# Fitting a helical minibinder to TssD

How can a small helical protein hold a surface where greasy side chains, charges and exposed backbone lie side by side? Covering nonpolar groups is usually favorable, but a polar group stripped of water needs a new partner. That was the problem posed by a patch of strands and loops on TssD, a type VI secretion system tube protein from unclassified Sorangiineae.

The target sequence: MSFEFYISIKGKSQKQFKPETKKAGRSEKHIPCIKFFMSSQVPVDANSGEAKGHRQHKPLIVTKEWGAASPQILQAHWTNEVLDEVVIDVVGRDKDGKREIVVEQIKLTDAVITSVERYSSASAKATVDTDVQHLEDIGFRFRKIEVENKEAGTATSDDWLTPGS

The starting 83-residue minibinder: MSKEEELIEYARQNLPKLLRNKDFREKAKKIFKPDKGKMFLVLMMLYDGRIDKLTKKDRKKVYEVMAEYLKKNGKPYEEWKKQ

Predicted structure:
């Protein structure tokens, strides 16, 4: 079992980043991704265990194959372009595998690409030298994050420039 | 060290505490208005200690925020300067 991920990116300068799929319903703005990682921490006082300092959202990392948006991503990274919006659809299928459903949606507001790591991996097997993936890991820092579980109808948000609620 | 550089360094060293302070946040919002994205970018870089990545215009905005903030919150800064 696996989930697919799609992102769309709208930059303040470059506007809508180019899509990287022709899939119906996603061909106008969506970029398929194969891996997603999110981590958030609040520094705590070692003696009391109470929160101290300001919360830290580690960069949200996505992994994708190189594609039409890759130069736009590099430019945004090199120029510190503020991204007005990054939307991540976590997509699954129903029990029969017939219908696509969005399980969870994550929206970043005022994001910046703080890292891009590009690499190729080739099979180390002597008989399969032609299976090369060209991948990139893209790290996003952000001011605001919204997370919605579409199936449960639950949602939360955080704005890094305000105290926690 | 110039006055601008001194205030920016104080802000860098104390930014986690400043971000929890409502008066600091309101001064920052006013001076960066209406650009919350630019405000985030500048404060993120300052939080990470990346003063070298700030433009001259951005550094001036940080200075303006600190100058306004310190009008009512200057005691900790004066003690910091004596170090």
């Amino acid at each position: 079992m696996s989930f697919e991920f799609y992102i769309s990116i709208k930059g303040k300068s470059q506007k809508q980043f180019k899509p990287e799929t022709k899939k119906a319903g996603r061909s106008e703005k969506h970029i398929p991704c194969i891996k997603f990682f999110m981590s958030s921490q609040v520094p705590v006082d070692a003696n009391s265990g109470e929160a101290k300092g300001h919360r830290q959202h580690k960069p949200l990392i996505v992994t994708k194959e190189w594609g039409a948006a890759s130069p736009q991503i590099l430019q945004a990274h090199w120029t510190n372009e503020v991204l007005d919006e990054v939307v991540i659809d976590v997509v699954g299928r129903d029990k029969d595998g017939k219908r696509e459903i969005v399980v969870e949606q994550i929206k970043l507001t005022d994001a910046v690409i703080t890292s891009v790591e590009r690499y190729s991996s080739a099979s180390a097997k002597a008989t399969v030298d032609t299976d090369v993936q060209h991948l990139e890991d893209i790290g996003f820092r952000f001011r605001k994050i919204e997370v919605e579980n579409k199936e449960a109808g639950t949602a939360t948000s955080d704005d890094w420039l305000t105290p926690g609620s | 060290m110039s006055k601008e550089e001194e205030l920016i360094e104080y802000a860098r060293q104390n930014l986690p505490k400043l971000l929890r302070n409502k008066d600091f946040r309101e001064k920052a919002k006013k001076i960066f208005k209406p650009d919350k994205g630019k405000m985030f970018l500048v404060l993120m870089m300052l939080y990470d200690g990346r003063i070298d990545k700030l433009t001259k215009k951005d550094r001036k905005k940080v200075y303006e925020v600190m100058a306004e903030y310190l009008k009512k919150n200057g005691k900790p800064y004066e003690e910091w300067k004596k170090q």

Nothing was measured in a laboratory; all structures and effects on binding were predictions. Each round tested a pair of edits against the baseline, the best design up to that point. Edited residues always belonged to the binder.

## 1. M45Y/K53Q

M45, on helix 3, rested against target N80, while K53, in a loop, had no lasting contact. The predicted interaction benefited from M45Y/K53Q, and both edits entered the baseline.

Y45 kept the packing and added a hydrogen bond to target N80, which Q53 only grazed. Tyrosine's hydroxyl plausibly suited this polar neighbor, although neither edit was tested alone.

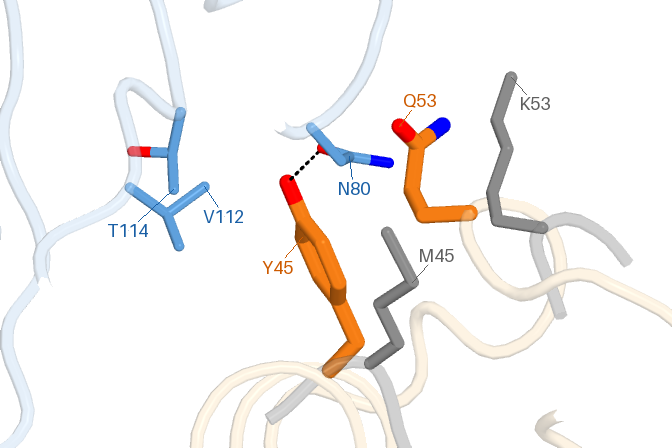
M45Y/K53Q beside target N80, V112 and T114, with old side chains gray, new ones orange and target residues blue. Each close-up shows one of several predicted models, with close polar atoms joined by dashes; a bond that most other predictions lack is treated as absent in the text.

## 2. P34G/M44Q

Loop residue P34 had no steady partner, and M44, on helix 3, lay against target R141. With P34G/M44Q, the binder was expected to grip more loosely than the baseline, so the pair was dropped.

Q44 hydrogen-bonded to target R141 and reached target W160, while G34 stayed unengaged. These contacts did not explain the loss; perhaps glycine made the loop too flexible.

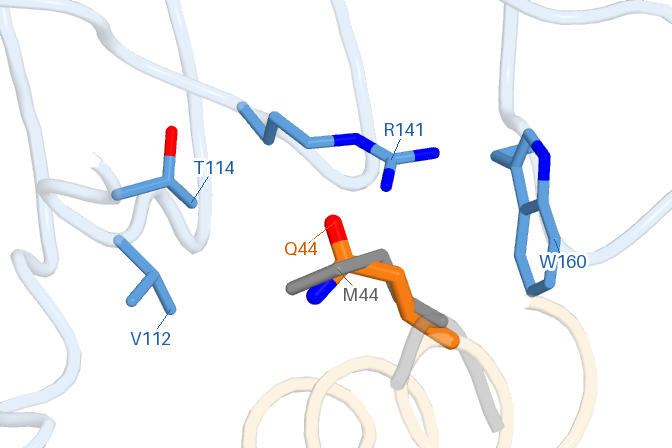
M44Q near target R141 and W160.

## 3. L41F/Y45F

On helix 3, L41 touched target N80 and V112, and Y45 hydrogen-bonded to that same N80. The computed verdict on L41F/Y45F was greatly reduced binding, and the baseline stood.

The variant could not be placed reliably on the target. A ring at position 41 may have crowded the interface, with the lost hydroxyl at 45 a possible further cost.

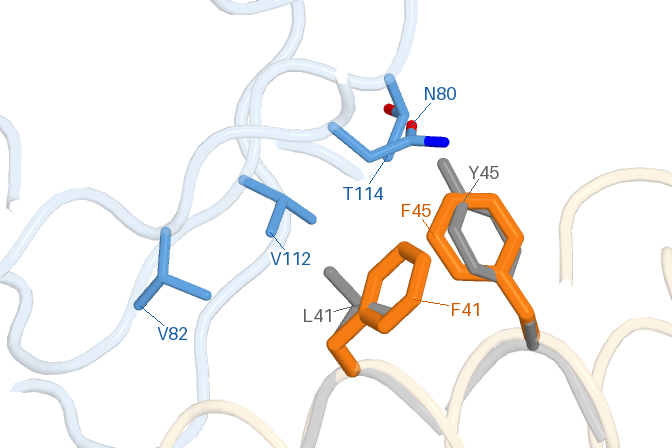
L41F/Y45F near target N80, V82 and V112.

## 4. F40L/L43A

F40, on helix 3, nestled among target R141, F142, R143 and W160, and binder L43 also met W160. Following F40L/L43A, the target was predicted to be bound far worse than by the baseline. Neither edit was kept.

The binder shifted, leaving L40 against target V82, although A43 still reached target W160. Shrinking both side chains probably removed packing that had seated the helix.

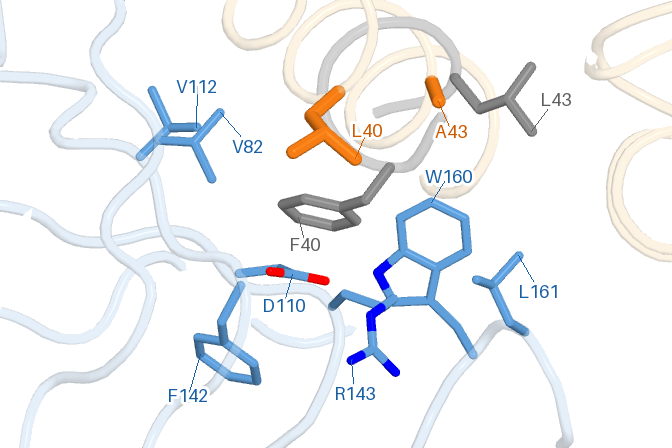
F40L/L43A among target V82, F142, R143 and W160.

## 5. R20V/M39D

R20, on helix 1, brushed target G53 and P163, and M39, on helix 3, leaned on target L161. Predicted binding after R20V/M39D: sharply reduced. The baseline remained.

No dependable bound arrangement emerged. Burying a charged aspartate against leucine would be costly, which offered one explanation, though losing the arginine could also have mattered.

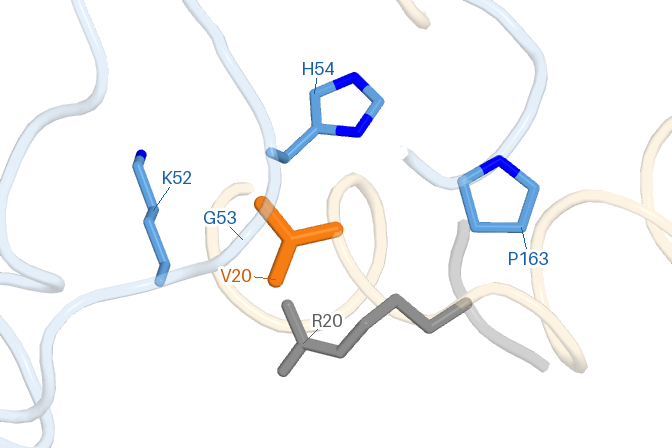
R20V, laid onto the baseline pose, near target G53, H54 and P163.

## 6. G37V/M44Q

G37, on helix 3, scarcely reached target V82 and D110, while M44 still lay against target R141. Computed against the baseline, G37V/M44Q came out positive for binding, and both edits were carried forward.

V37 packed against target V82 and D110, apparently filling space that glycine left empty. Q44 hydrogen-bonded to the backbone of target F142 and touched target W160. M44Q had been in a losing pair on the same baseline in round 2, so its companion edit evidently mattered.

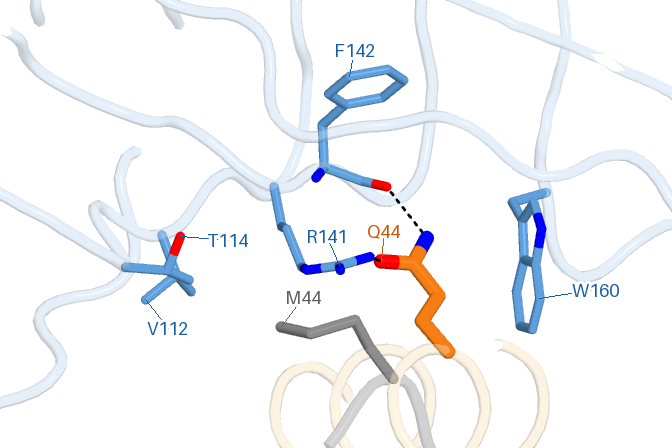
M44Q beside target R141, F142 and W160.

## 7. A28V/Y47E

A28, on helix 2, made no steady contact. Y47, on helix 3, lay against target H54 and Q56 and hydrogen-bonded to the H54 backbone. The modelled interaction suffered badly under A28V/Y47E, which was discarded.

The binder's placement became uncertain. Glutamate probably could not replace the ring's packing or donate a hydrogen bond, and valine might also have disturbed the fold.

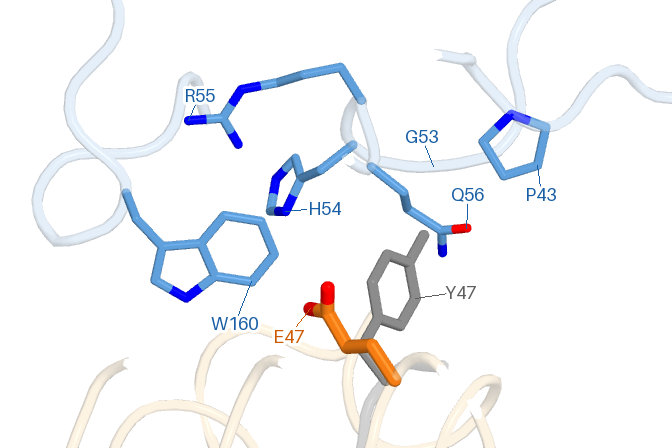
Y47E near target H54, R55 and Q56.

## 8. V37K/Y47W

V37 sat against target V82 and D110, and Y47 against target H54 and Q56. Once V37K/Y47W was made, the predicted grip was far looser than the baseline's, and the pair was set aside.

There was no trustworthy complex to inspect. Tryptophan may have been too bulky for tyrosine's place, or lysine's charge poorly accommodated where valine had packed.

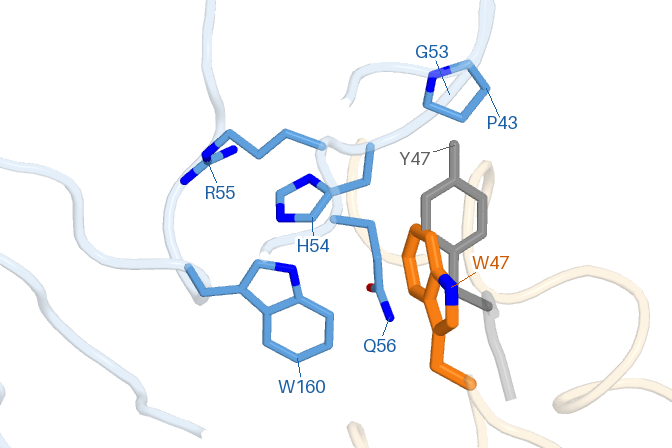
Y47W near target H54, Q56 and W160.

## 9. L41M/L43I

Binder L41 now touched target R141, and binder L43 touched target W160. For L41M/L43I, the predicted verdict was much weaker binding, so both leucines stayed.

No convincing pose was found, leaving no contacts to explain the loss. Both replacements were hydrophobic and of similar size to leucine, suggesting that shape mattered at one position or both.

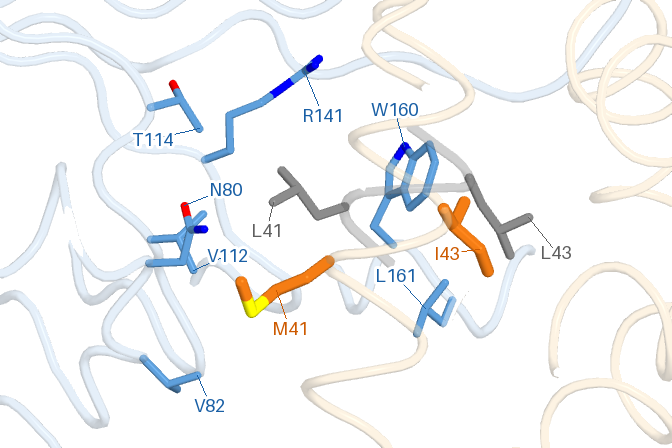
L41M/L43I among target V112, R141 and W160.

## 10. Q44M/Y47N

Q44 and Y47 hydrogen-bonded to the target backbone, at F142 and H54 respectively. After Q44M/Y47N, the target was expected to be bound less well, and the baseline was retained.

The binder moved, with M44 against target R141 and N47 bonding to target Q56 and touching target W160. These contacts seemingly did not repay the loss of the original bonds and tyrosine's broad ring.

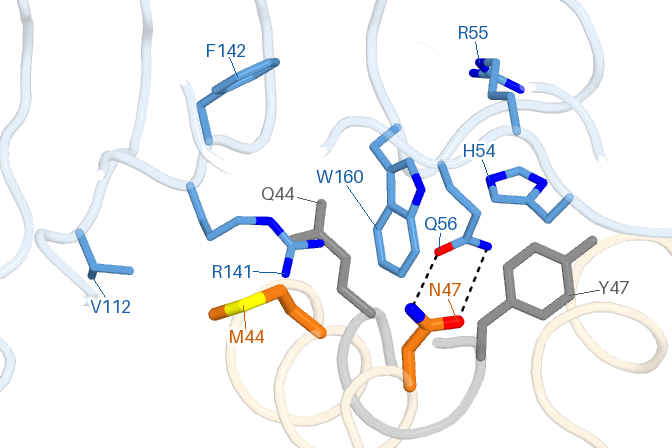
Q44M/Y47N near target H54, Q56, R141 and F142.

## 11. Q44M/Y45M

Q44 engaged target F142 and W160, while Y45 by now rested on target R141. Modelled binding after Q44M/Y45M: greatly reduced. Neither edit survived.

In a shifted pose, M44 met target V112 and R141, and M45 met target N80. Losing glutamine's hydrogen bond may have helped unseat the helix, since both variants carrying Q44M moved.

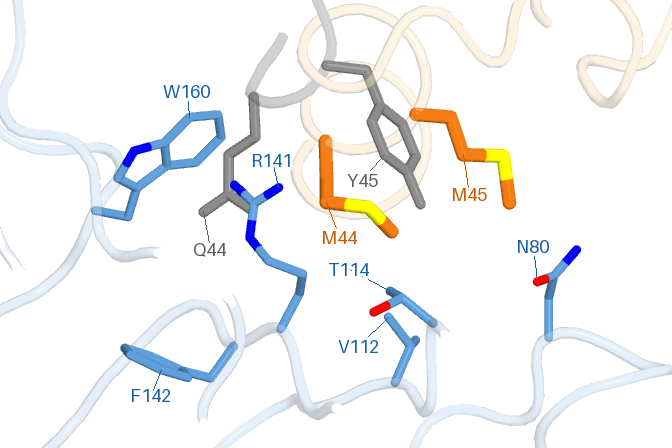
Q44M/Y45M near target N80, V112 and R141.

## 12. V37L/Y45L

V37 contacted target V82 and D110, and Y45 contacted target R141. Against the baseline, the computed outcome of V37L/Y45L was essentially flat, so the pair was not adopted.

L37 reached target K12 and V82, L45 stayed on target R141, and binder K38 gained a hydrogen bond to the backbone of target N80. Leucine seemed to pack adequately at both positions, though a gain could have masked a loss.

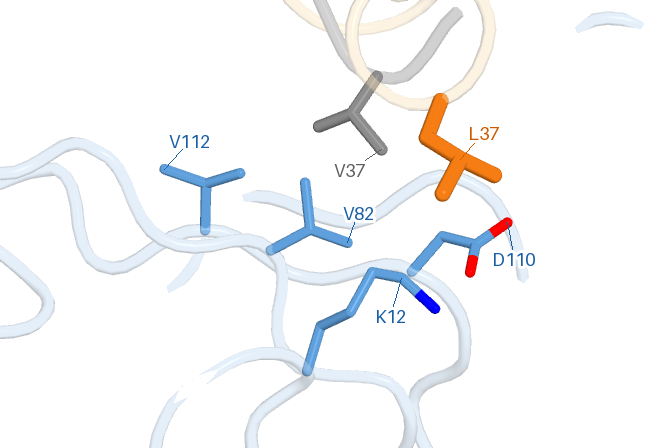
V37L beside target K12, V82 and D110.

## 13. F40Y/Q44F

F40 was surrounded by target D110, R141, F142, R143 and L161, and Q44 bonded to the backbone of that F142. The predicted interaction suffered severely with F40Y/Q44F, and the baseline held.

The variant had no well-defined placement. An added hydroxyl may not have fitted at 40, while phenylalanine at 44 brought bulk without a hydrogen-bonding side chain.

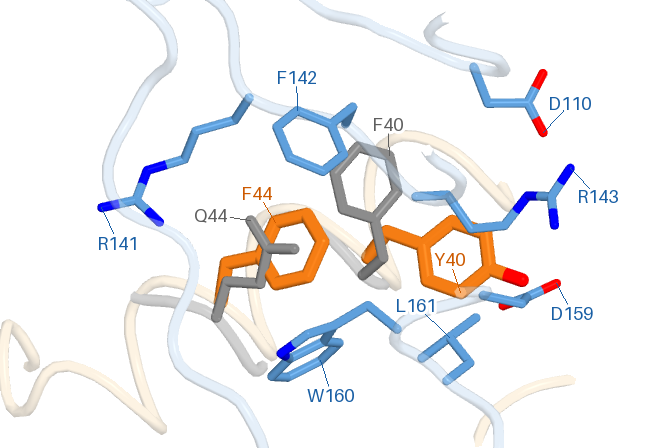
F40Y/Q44F, laid onto the baseline pose, among target D110, R141, F142 and W160.

## 14. P16E/V37E

P16, on helix 1, lay against target G53 and H54, and V37 against target V82 and D110. With P16E/V37E in place, the binder was expected to hold on more loosely than the baseline. Both edits were dropped.

E16 added a hydrogen bond to the backbone of target G53, while E37 kept target V82 but lost D110. Repulsion between E37 and that aspartate plausibly outweighed the new bond.

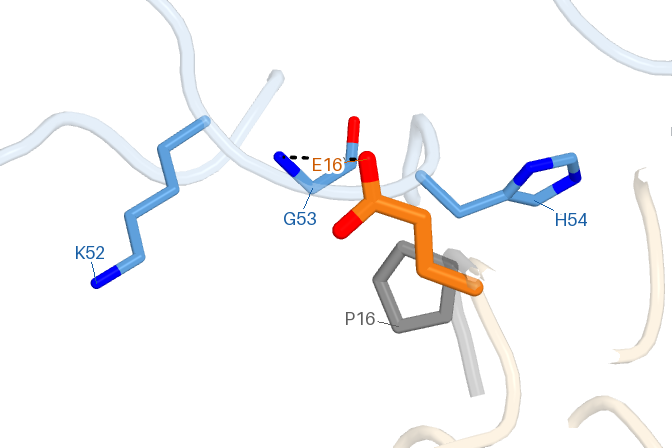
P16E near target K52, G53 and H54.

## 15. K36P/Q44G

K36, on helix 3, had no steady partner in this baseline, whereas Q44 engaged target F142 and W160. The modelled verdict on K36P/Q44G was far poorer binding, leaving the baseline unchanged.

P36 just skimmed target L161, and the G44 backbone hydrogen-bonded to target R141. Glutamine's contacts were gone, and either proline or glycine could have destabilized the helix.

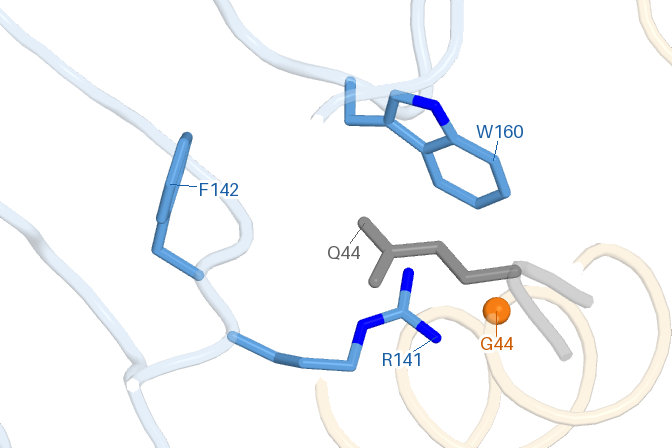
Q44G near target R141, F142 and W160.

## 16. L19M/M39L

L19, on helix 1, touched target H54 and W160, and M39 touched target L161. Following L19M/M39L, the target was predicted to be bound better, and this variant became the baseline.

Both new side chains kept the same partners. Nearby, binder P16 traded its packing against target H54 for a backbone-to-backbone hydrogen bond, and binder R20 moved from target P163 to G53 and H54. The altered shapes may have let helix 1 settle against that loop, but neither edit could be credited alone.

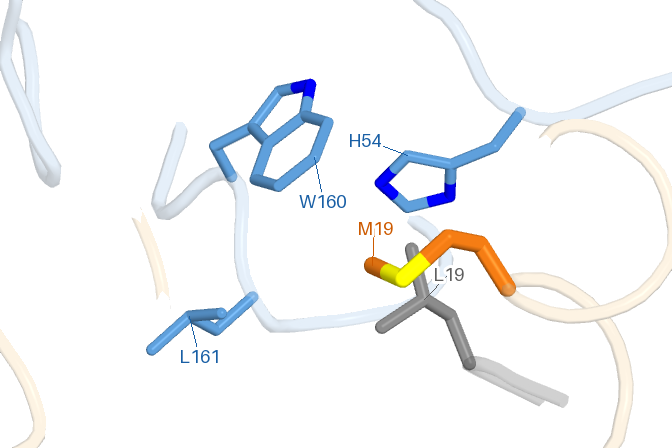
L19M beside target H54, W160 and L161.

## The resulting design and what TssD wanted

The best design came from round 16. It carried L19M/G37V/M39L/M44Q/M45Y/K53Q and was predicted to bind far better than the start.

Its sequence: MSKEEELIEYARQNLPKLMRNKDFREKAKKIFKPDKVKLFLVLQYLYDGRIDQLTKKDRKKVYEVMAEYLKKNGKPYEEWKKQ

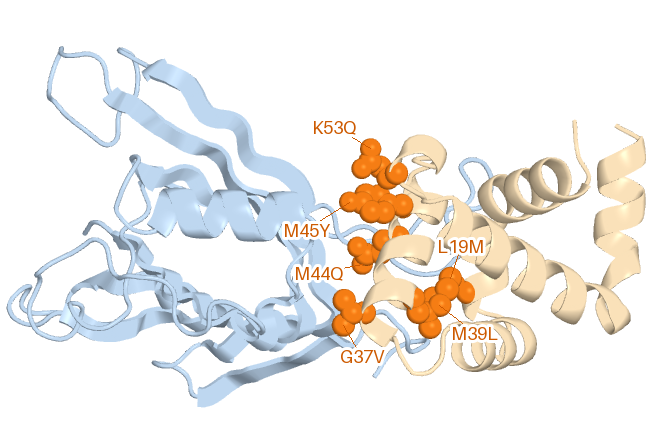
The final complex, with the target pale blue, the binder pale orange and side chains that differ from the start as orange spheres.

The predictions favored a closely fitted hydrophobic face on binder helix 3. F40 lay against the target's R141 to F142 to R143 stretch, supported by L39 on target L161, L41 on target V112 and R141, and L43 on target W160. Position 37 suited a modest nonpolar side chain, and 45 accepted tyrosine or, alongside V37L, leucine.

They also favored polar partners around that face: glutamine at 44, finally bonded to target R141 and Q56, and tyrosine at 47, bonded to the backbone of target H54. Binder D48, never edited, formed a salt bridge with target R141. From helix 1, P16, M19 and R20 held the target loop around G53 and H54.

Because edits came in pairs, warnings about single positions remained inferences. The predictions disfavored charges at 37 or 39, substitutes for F40 or Y47, reshaping L41 and L43, giving up the glutamine at 44, and adding helix-breaking residues to helix 3.